Target, an IS110-like transposase N-terminal domain-containing protein from Actinomycetes: MELFCGIDWATSHHDVAVVDADGRVVARGRVDNDAAGFAQLLTLLAEVGDSAEHPIPVGIETDRGLWVGALRETGRAIYPINPLAASRYRARYALSGAKSDATDAVLLANIIRTDPDAHRRLPSTPS

Starting binder, a 121-residue nanobody: EVQLLESGGGLVQPGGSLRLSCAASGFTISSHNMSWVRQAPGKGPEWVSGIFYIRGLKYYADSVKGRFTISRDNSKNTLYLQMNSLRAEDTAVYYCARDTVRDGRLGWDYRGQGTLVTVSS

The two are predicted to dock like this:
């Protein structure tokens, strides 16, 4: 099963969504903004099939910082979505009238699902 | 009010070491994710290292991994960056910051003027 993860950053917690190849939400979660929350994220991904052989790629709105550093250590594909591009995707969904249940985490997951080659992948972390 | 006071910078030869300090007041450093961020002349900010406030897990930028160590002393409300094996490219003003989120984006709350590190022969 091909899966895609989006993470929407917030002050005390982060919202997580995983979608399948058809864009169906297969998992949602809220993780605390700390090391235990990072472990909870990894657990959530593992529960839906994340593995070293098939790491679930992650879409985010920034390319650096503590959480990005921690994510890069996991060896998965990480796609920082340009804020202007994310804004255009949000506007497109709002105009379609089919958004009421969509979250920013789901949006980011869908961006990397539908347009993976349009966004830069962060380089792999050297060991 | 929240204050962050960086110190410990200076002029050092390549291969040398420095220890930076960041004295916090107006908040408890163990209650926030904290980062060191540096800015070289004419460049944008570069994240160097960070520490999660619960359990204190530490992460580093690729450019400094193995050479720099972040730590904190909760009893002194102080964050540290031990910098070893310094290189010319480490020359920058170093800031400590609280990790923040604004408009769904990760960022840094700078409150001090930073401390200058110059690595030069």
């Amino acid at each position: 099963m091909e899966l895609f993860c989006g993470i929407d950053w917030a002050t005390s917690h982060h919202d997580v969504a995983v979608v399948d190849a058809d864009g169906r939400v297969v998992a949602r979660g809220r993780v605390d903004n700390d090391a235990a929350g990072f472990a909870q994220l990894l657990t959530l991904l593992a529960e839906v099939g994340d593995s070293a052989e098939h790491p679930i790629p992650v879409g985010i709105e920034t390319d650096r910082g503590l959480w990005v550093g921690a994510l890069r250590e996991t060896g998965r594909a990480i796609y920082p979505i340009n804020p202007l591009a994310a804004s255009r995707y949000r506007a497109r969904y709002a105009l379609s009238g089919a958004k009421s249940d969509a979250t920013d985490a789901v949006l980011l997951a869908n961006i990397i699902r539908t347009d993976p080659d349009a966004h830069r992948r962060l380089p792999s972390t050297p060991s | 009010e929240v204050q962050l006071l960086e110190s410990g910078g200076g002029l050092v030869q390549p291969g040398g070491s420095l220890r930076l300090s960041c004295a916090a007041s107006g908040f408890t450093i163990s209650s926030h994710n904290m980062s060191w961020v540096r800015q070289a002349p004419g460049k944008g900010p570069e994240w160097v290292s960070g520490i999660f406030y619960i359990r204190g897990l530490k992460y580093y930028a690729d450019s400094v991994k193995g050479r720099f160590t972040i730590s904190r002393d909760n009893s002194k409300n102080t964050l540290y960056l031990q910098m070893n094996s310094l290189r010319a490219e480490d020359t920058a003003v170093y800031y400590c910051a609280r990790d923040t989120v604004r408009d769904g984006r990760l960022g840094w709350d700078y409150r001090g003027q930073g401390t200058l590190v110059t690595v030069s022969s």

The site on the target centres on a helical stretch bearing Leu66, Trp67, Gly69 and Ala70, flanked by the charged Arg64, Arg72 and Glu73. It also takes in the target's Asn33 to Ala35 segment and a patch around Trp9 and Thr62. Numbering is sequential along each chain and follows no antibody scheme. All structures and binding outcomes here are computed predictions, not measurements. Each mutant is made from, and compared with, the parent sequence, meaning the best design so far.

Q: The binder's Ile54, in CDR2, rests against target Asp34. What would you expect from p.Ile54Gly?

A: Expect stronger binding, probably. Gly54 makes no lasting contact with the target. The benefit may come from removing a greasy side chain beside a carboxylate, or from letting the loop bend more freely. The mutation joins the parent sequence.

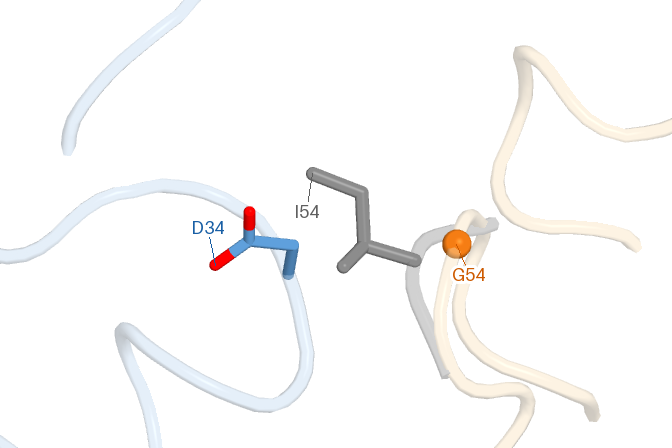
The p.Ile54Gly mutation beside target Asp34, with the old side chain in gray, the new residue in orange and the target in blue. Each close-up shows one of several predicted models, with close polar atoms joined by dashes; the text counts only contacts that most of the models share.

Q: In CDR3, Val101 sits against target Trp9, Ala10 and Thr11. Would p.Val101Ile give a better binder?

A: No, the prediction is a worse binder. The mutant cannot be placed reliably on the target, so its contacts are unknown. Isoleucine is only one carbon larger, which suggests there is little spare room here. Val101 stays.

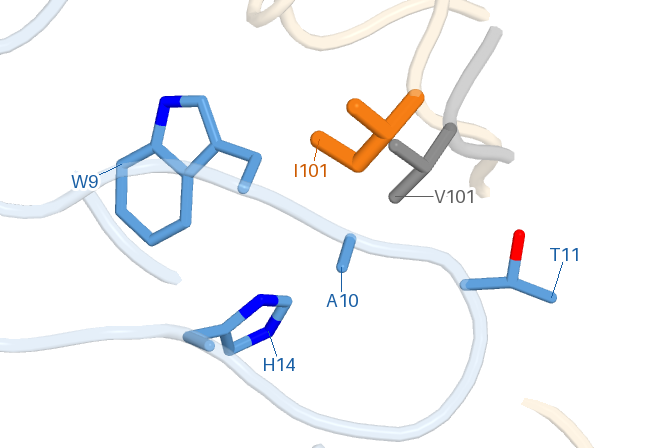
The p.Val101Ile mutant laid onto the parent's pose, with target Trp9, Ala10, Thr11 and His14.

Q: Tyr53, in CDR2, leans on target Asp34. Does the p.Tyr53Ser mutant hold the target more tightly?

A: Seemingly yes, as modelled. Ser53 only grazes target Asn33 and Asp34. A small hydroxyl side chain may suit this polar edge better than a bulky ring, leaving the aspartate more open to water. The mutation is carried forward.

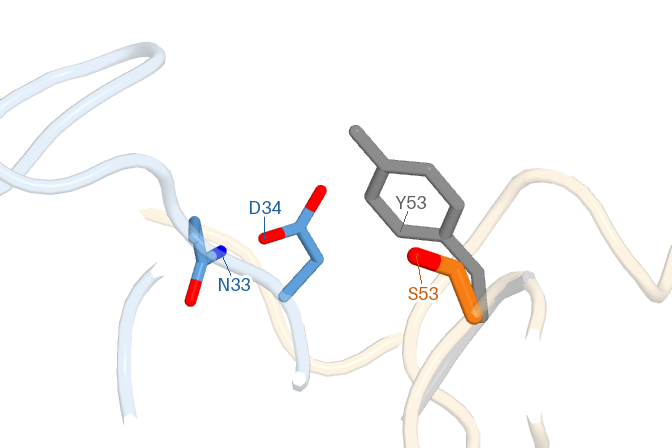
The p.Tyr53Ser mutation near target Asn33 and Asp34.

Q: Leu106, in CDR3, lies against target Trp9 and Thr62. Is p.Leu106Glu a gain, a loss or neutral for binding?

A: A predicted loss. Glu106 keeps just a faint contact with Trp9 and none with Thr62. A carboxylate prefers water and is probably a poor substitute for leucine against the indole ring. The parent sequence is unchanged.

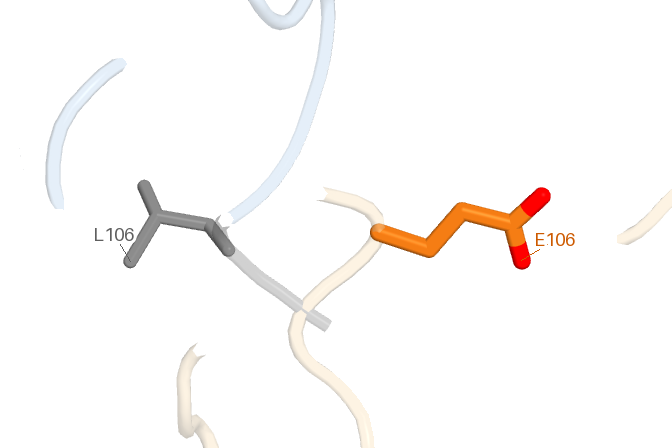
The p.Leu106Glu mutation, with the parent laid onto the mutant's pose.

Q: The binder's Asn33, in CDR1, hydrogen-bonds to the target's own Asn33 and touches target Leu66. What would you expect from p.Asn33Val?

A: Expect much weaker binding. No dependable bound arrangement emerges. Valine is close to asparagine in size, but its side chain cannot form hydrogen bonds, so losing the amide is the likely cause. The binder keeps Asn33.

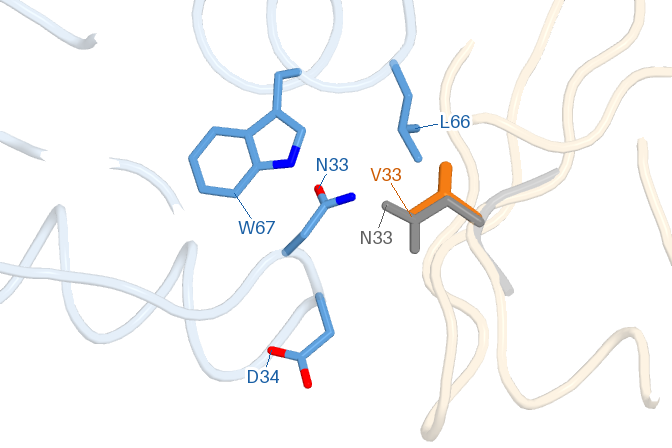
The p.Asn33Val mutant laid onto the parent's pose, with target Asn33, Asp34, Leu66 and Trp67.

Q: Trp108, in CDR3, contacts target Arg64 and Gly65. Would p.Trp108Phe improve on the parent sequence?

A: Yes, a better binder is predicted. Phe108 still lies against Arg64 but gives up Gly65. The smaller ring may fit more comfortably while still offering the arginine an aromatic surface, though the contacts alone do not explain the gain. The parent sequence takes on this mutation.

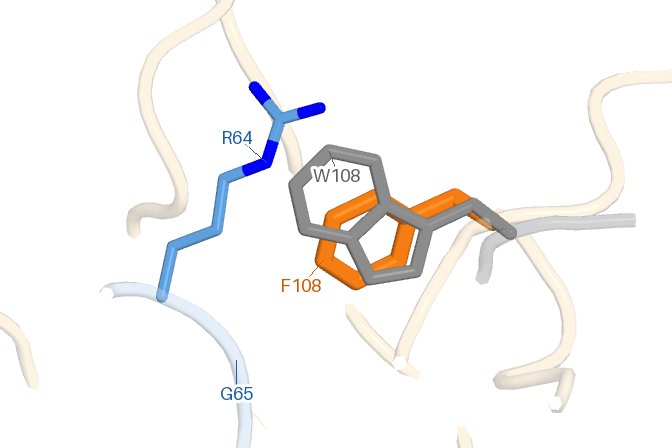
The p.Trp108Phe mutation beside target Arg64 and Gly65.

Q: Arg55, in CDR2, only brushes target Ala35. Does the p.Arg55Gly mutant grip the target more tightly?

A: Seemingly not; its predicted grip stays similar. Gly55 brushes Ala35 too, which suggests that the long, charged side chain adds little to the interface. The mutation is not carried forward.

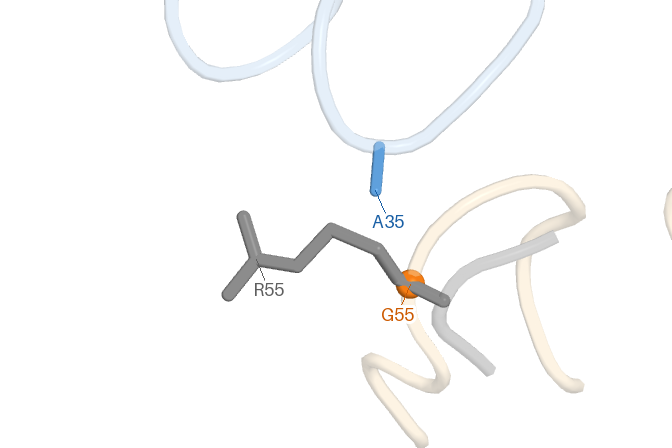
The p.Arg55Gly mutation near target Ala35.

Q: Gly104, in CDR3, makes glancing contact with target Trp9 and Glu61. How would you label p.Gly104Tyr: gain, loss or neutral?

A: A large predicted loss. Tyr104 finds no stable partner. Elsewhere, binder Asn33 loses its hydrogen bond to the backbone of target Asn33, and binder Val101 leaves target Ala10 and Thr11. Binder Asp99 newly touches target Leu66 and hydrogen-bonds to its backbone, evidently without compensating. The ring probably reshapes CDR3 and shifts how the binder sits. Gly104 stays.

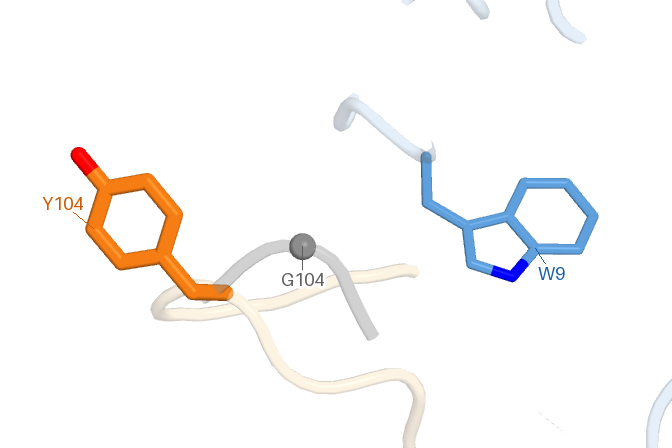
The p.Gly104Tyr mutation with target Trp9.

Q: The binder's Leu106 meets target Trp9 and Thr62. What would you expect from p.Leu106Thr?

A: Expect much weaker binding. Thr106 merely skims target Trp9, Thr62 and Arg64, although binder Asp99 gains a hydrogen bond to the backbone of target Leu66. Since neutral threonine and charged glutamate both do worse, leucine's nonpolar reach is probably what matters. Leu106 is retained.

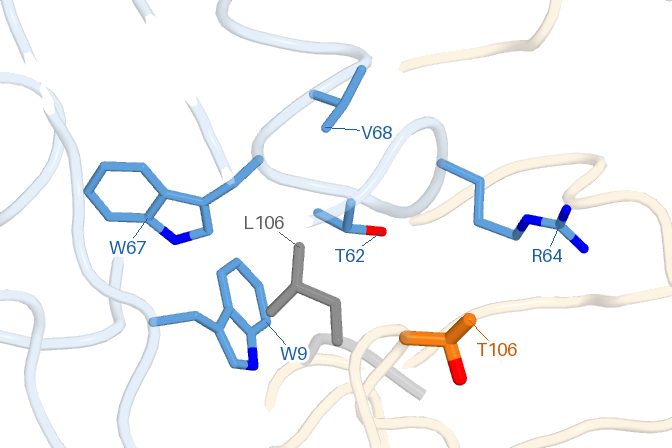
The p.Leu106Thr mutation among target Trp9, Thr62, Arg64, Trp67 and Val68.

Q: Arg105, in CDR3, rests on target Pro83. Would choosing p.Arg105Ile yield a better binder?

A: No, it is computed to be a worse one. Ile105 loses Pro83 and only lightly touches target Trp9 and Glu61. The shorter, branched side chain presumably cannot span the distance that arginine covers. Arg105 stays.

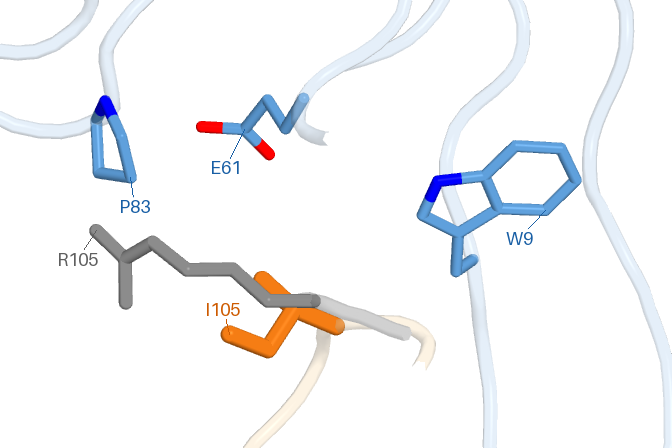
The p.Arg105Ile mutation with target Trp9, Glu61 and Pro83.

Q: Tyr59, in CDR2, lies along the target helix over Leu66, Gly69, Ala70 and Glu73. Does the p.Tyr59Asn mutant hold on more firmly?

A: Seemingly not; its modelled grip loosens. Asn59 touches Gly69 and gains a hydrogen bond to Glu73, but loses Leu66 and Ala70, while binder Leu57 slips off target Ala35. The new polar bond apparently cannot replace the ring's broad coverage of the helix. Tyr59 is kept.

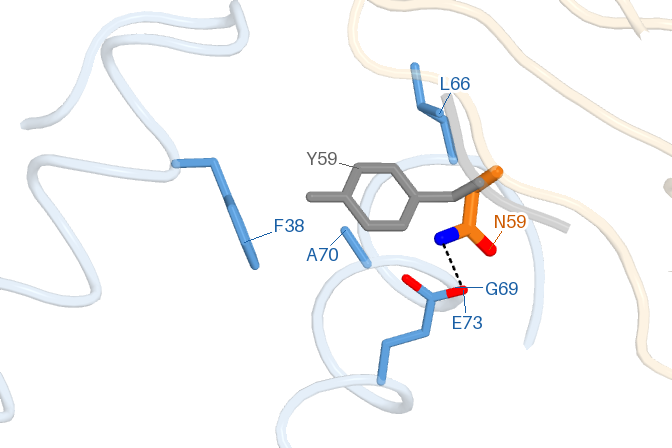
The p.Tyr59Asn mutation with target Phe38, Leu66, Gly69, Ala70 and Glu73.

Q: In the current parent sequence, binder Asn33 hydrogen-bonds to both the backbone and side chain of target Asn33 and touches target Leu66. Is p.Asn33Lys a gain, a loss or neutral?

A: A loss, and predicted to be a large one. The mutant has no trustworthy placement on the target. Lysine is polar, but it is longer, charged and unable to accept a hydrogen bond, so it probably cannot reproduce the amide's pairing. The mutation is set aside.

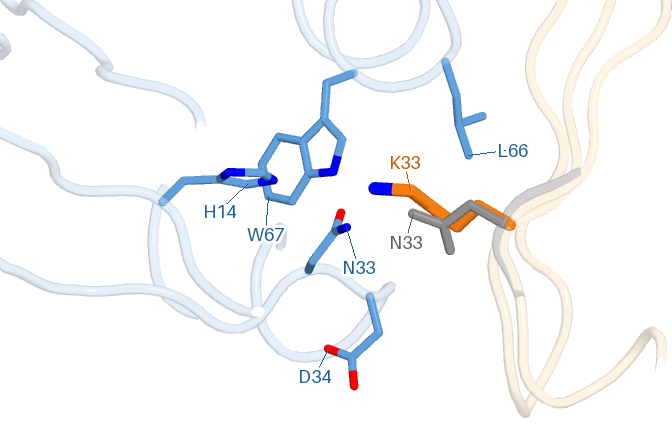
The p.Asn33Lys mutant laid onto the parent's pose, with target His14, Asn33, Asp34, Leu66 and Trp67.

Q: Leu57, in CDR2, sits against target Ala35. What would you expect from p.Leu57Tyr?

A: Expect weaker binding, most likely. Tyr57 meets the same alanine, so the contacts do not explain the drop. The ring may simply add bulk without finding another partner. Leu57 remains.

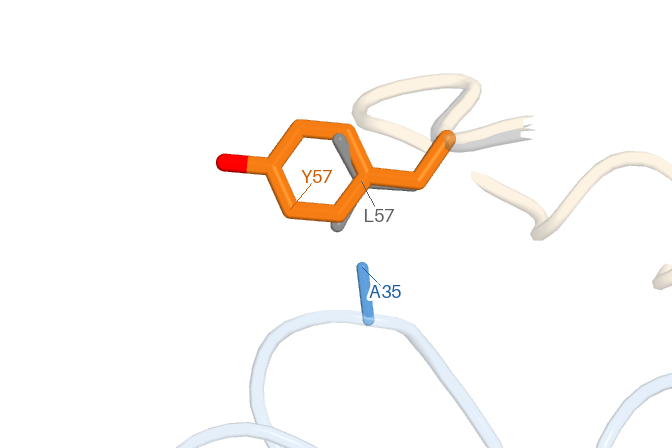
The p.Leu57Tyr mutation beside target Ala35.

Q: Phe52, in CDR2, contacts target Asp34, Ala35, Leu66, Trp67 and Ala70. Would p.Phe52Gly make a better binder?

A: No, the prediction is a far worse binder, with no convincing bound position. The phenyl ring bridges the target's Asp34 and Ala35 and its Leu66 helix. Removing it probably leaves a hollow in the middle of the interface. Phe52 stays.

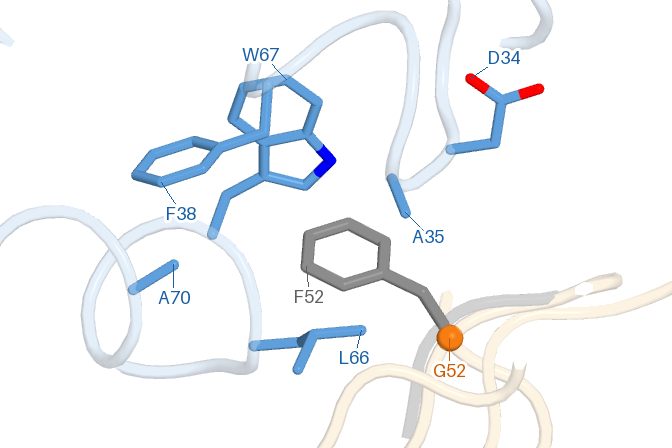
The p.Phe52Gly mutant laid onto the parent's pose, with target Asp34, Ala35, Phe38, Leu66, Trp67 and Ala70.

Q: The binder's Gly104 lies just within reach of target Trp9 and Glu61. Does the p.Gly104Glu mutant cling more tightly?

A: Seemingly not; its predicted hold weakens. Glu104 makes no persistent contact. Binder Arg105 leaves target Pro83 and binder Leu106 leaves target Trp9 and Thr62, while binder Asp99 gains a hydrogen bond to the backbone of target Leu66. Repulsion from Glu61 may contribute, but uncharged tyrosine does even worse, so the shared cause is probably a side chain disturbing the loop's shape. Gly104 is retained.

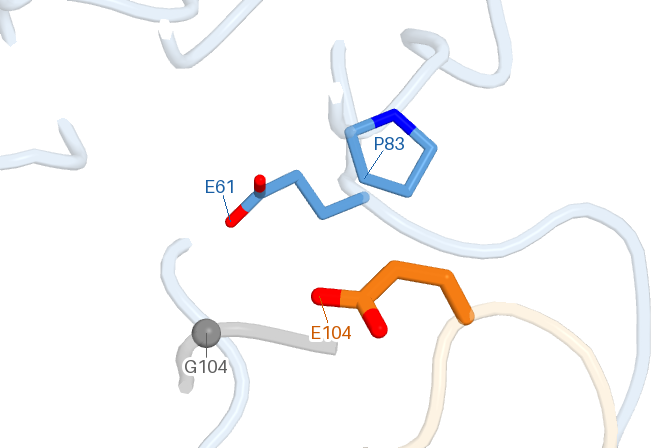
The p.Gly104Glu mutation with target Glu61 and Pro83, the parent laid onto the mutant's pose.

Q: Binder Asn33 pairs with target Asn33 through hydrogen bonds and rests against target Leu66. How would you label p.Asn33Leu: gain, loss or neutral?

A: A large computed loss, and how the mutant would sit on the target is unresolved. Leucine resembles asparagine in shape but lacks its polar atoms. Together with valine and lysine, it points to a need for a short amide here. The parent sequence stands.

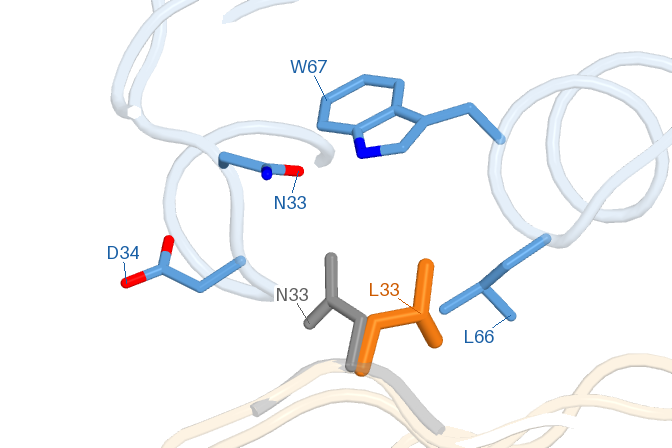
The p.Asn33Leu mutant laid onto the parent's pose, with target Asn33, Asp34, Leu66 and Trp67.

The best design in the series carries p.Tyr53Ser, p.Ile54Gly and p.Trp108Phe: EVQLLESGGGLVQPGGSLRLSCAASGFTISSHNMSWVRQAPGKGPEWVSGIFSGRGLKYYADSVKGRFTISRDNSKNTLYLQMNSLRAEDTAVYYCARDTVRDGRLGFDYRGQGTLVTVSS

It is predicted to bind far better than the starting binder, with moderate confidence in the modelled interface.

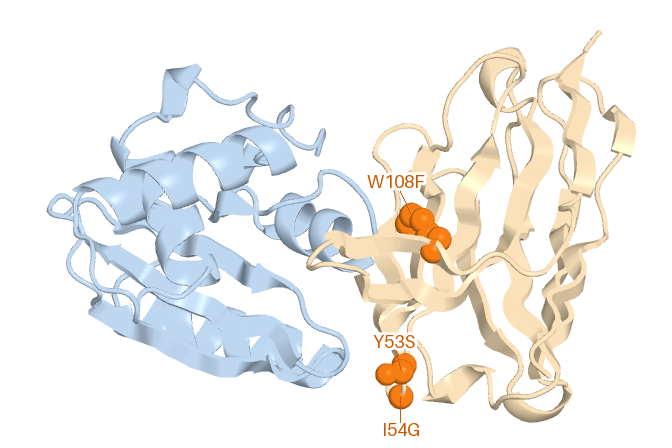
The final complex, with the target in pale blue, the binder in pale orange and side chains that differ from the start as orange spheres.

Against this target, the predictions favor a binder anchored by a short amide at position 33, hydrogen-bonded to target Asn33, and by aromatic rings at 52 and 59 that cover the target's Leu66 helix. In CDR3 they favor compact valine at 101 and nonpolar leucine at 106 against target Trp9, glycine at 104, and arginine's long reach at 105. Smaller residues are preferred at 53 and 54, near target Asp34, and phenylalanine is preferred to tryptophan at 108. Position 55 accepts arginine or glycine about equally.

The binder's framework also makes contacts, though no mutant tests them. Trp47 lies on target Gly65, Leu66 and Gly69, and the Pro45 backbone hydrogen-bonds to target Arg64. Binder Asp62 and Lys65 form salt bridges with target Arg72 and Glu73, respectively.

The predictions argue against added bulk at binder positions 57, 101 and 104, polar replacements at 106, and shortening 59 or 105. They strongly disfavor giving up the amide at 33 or the ring at 52.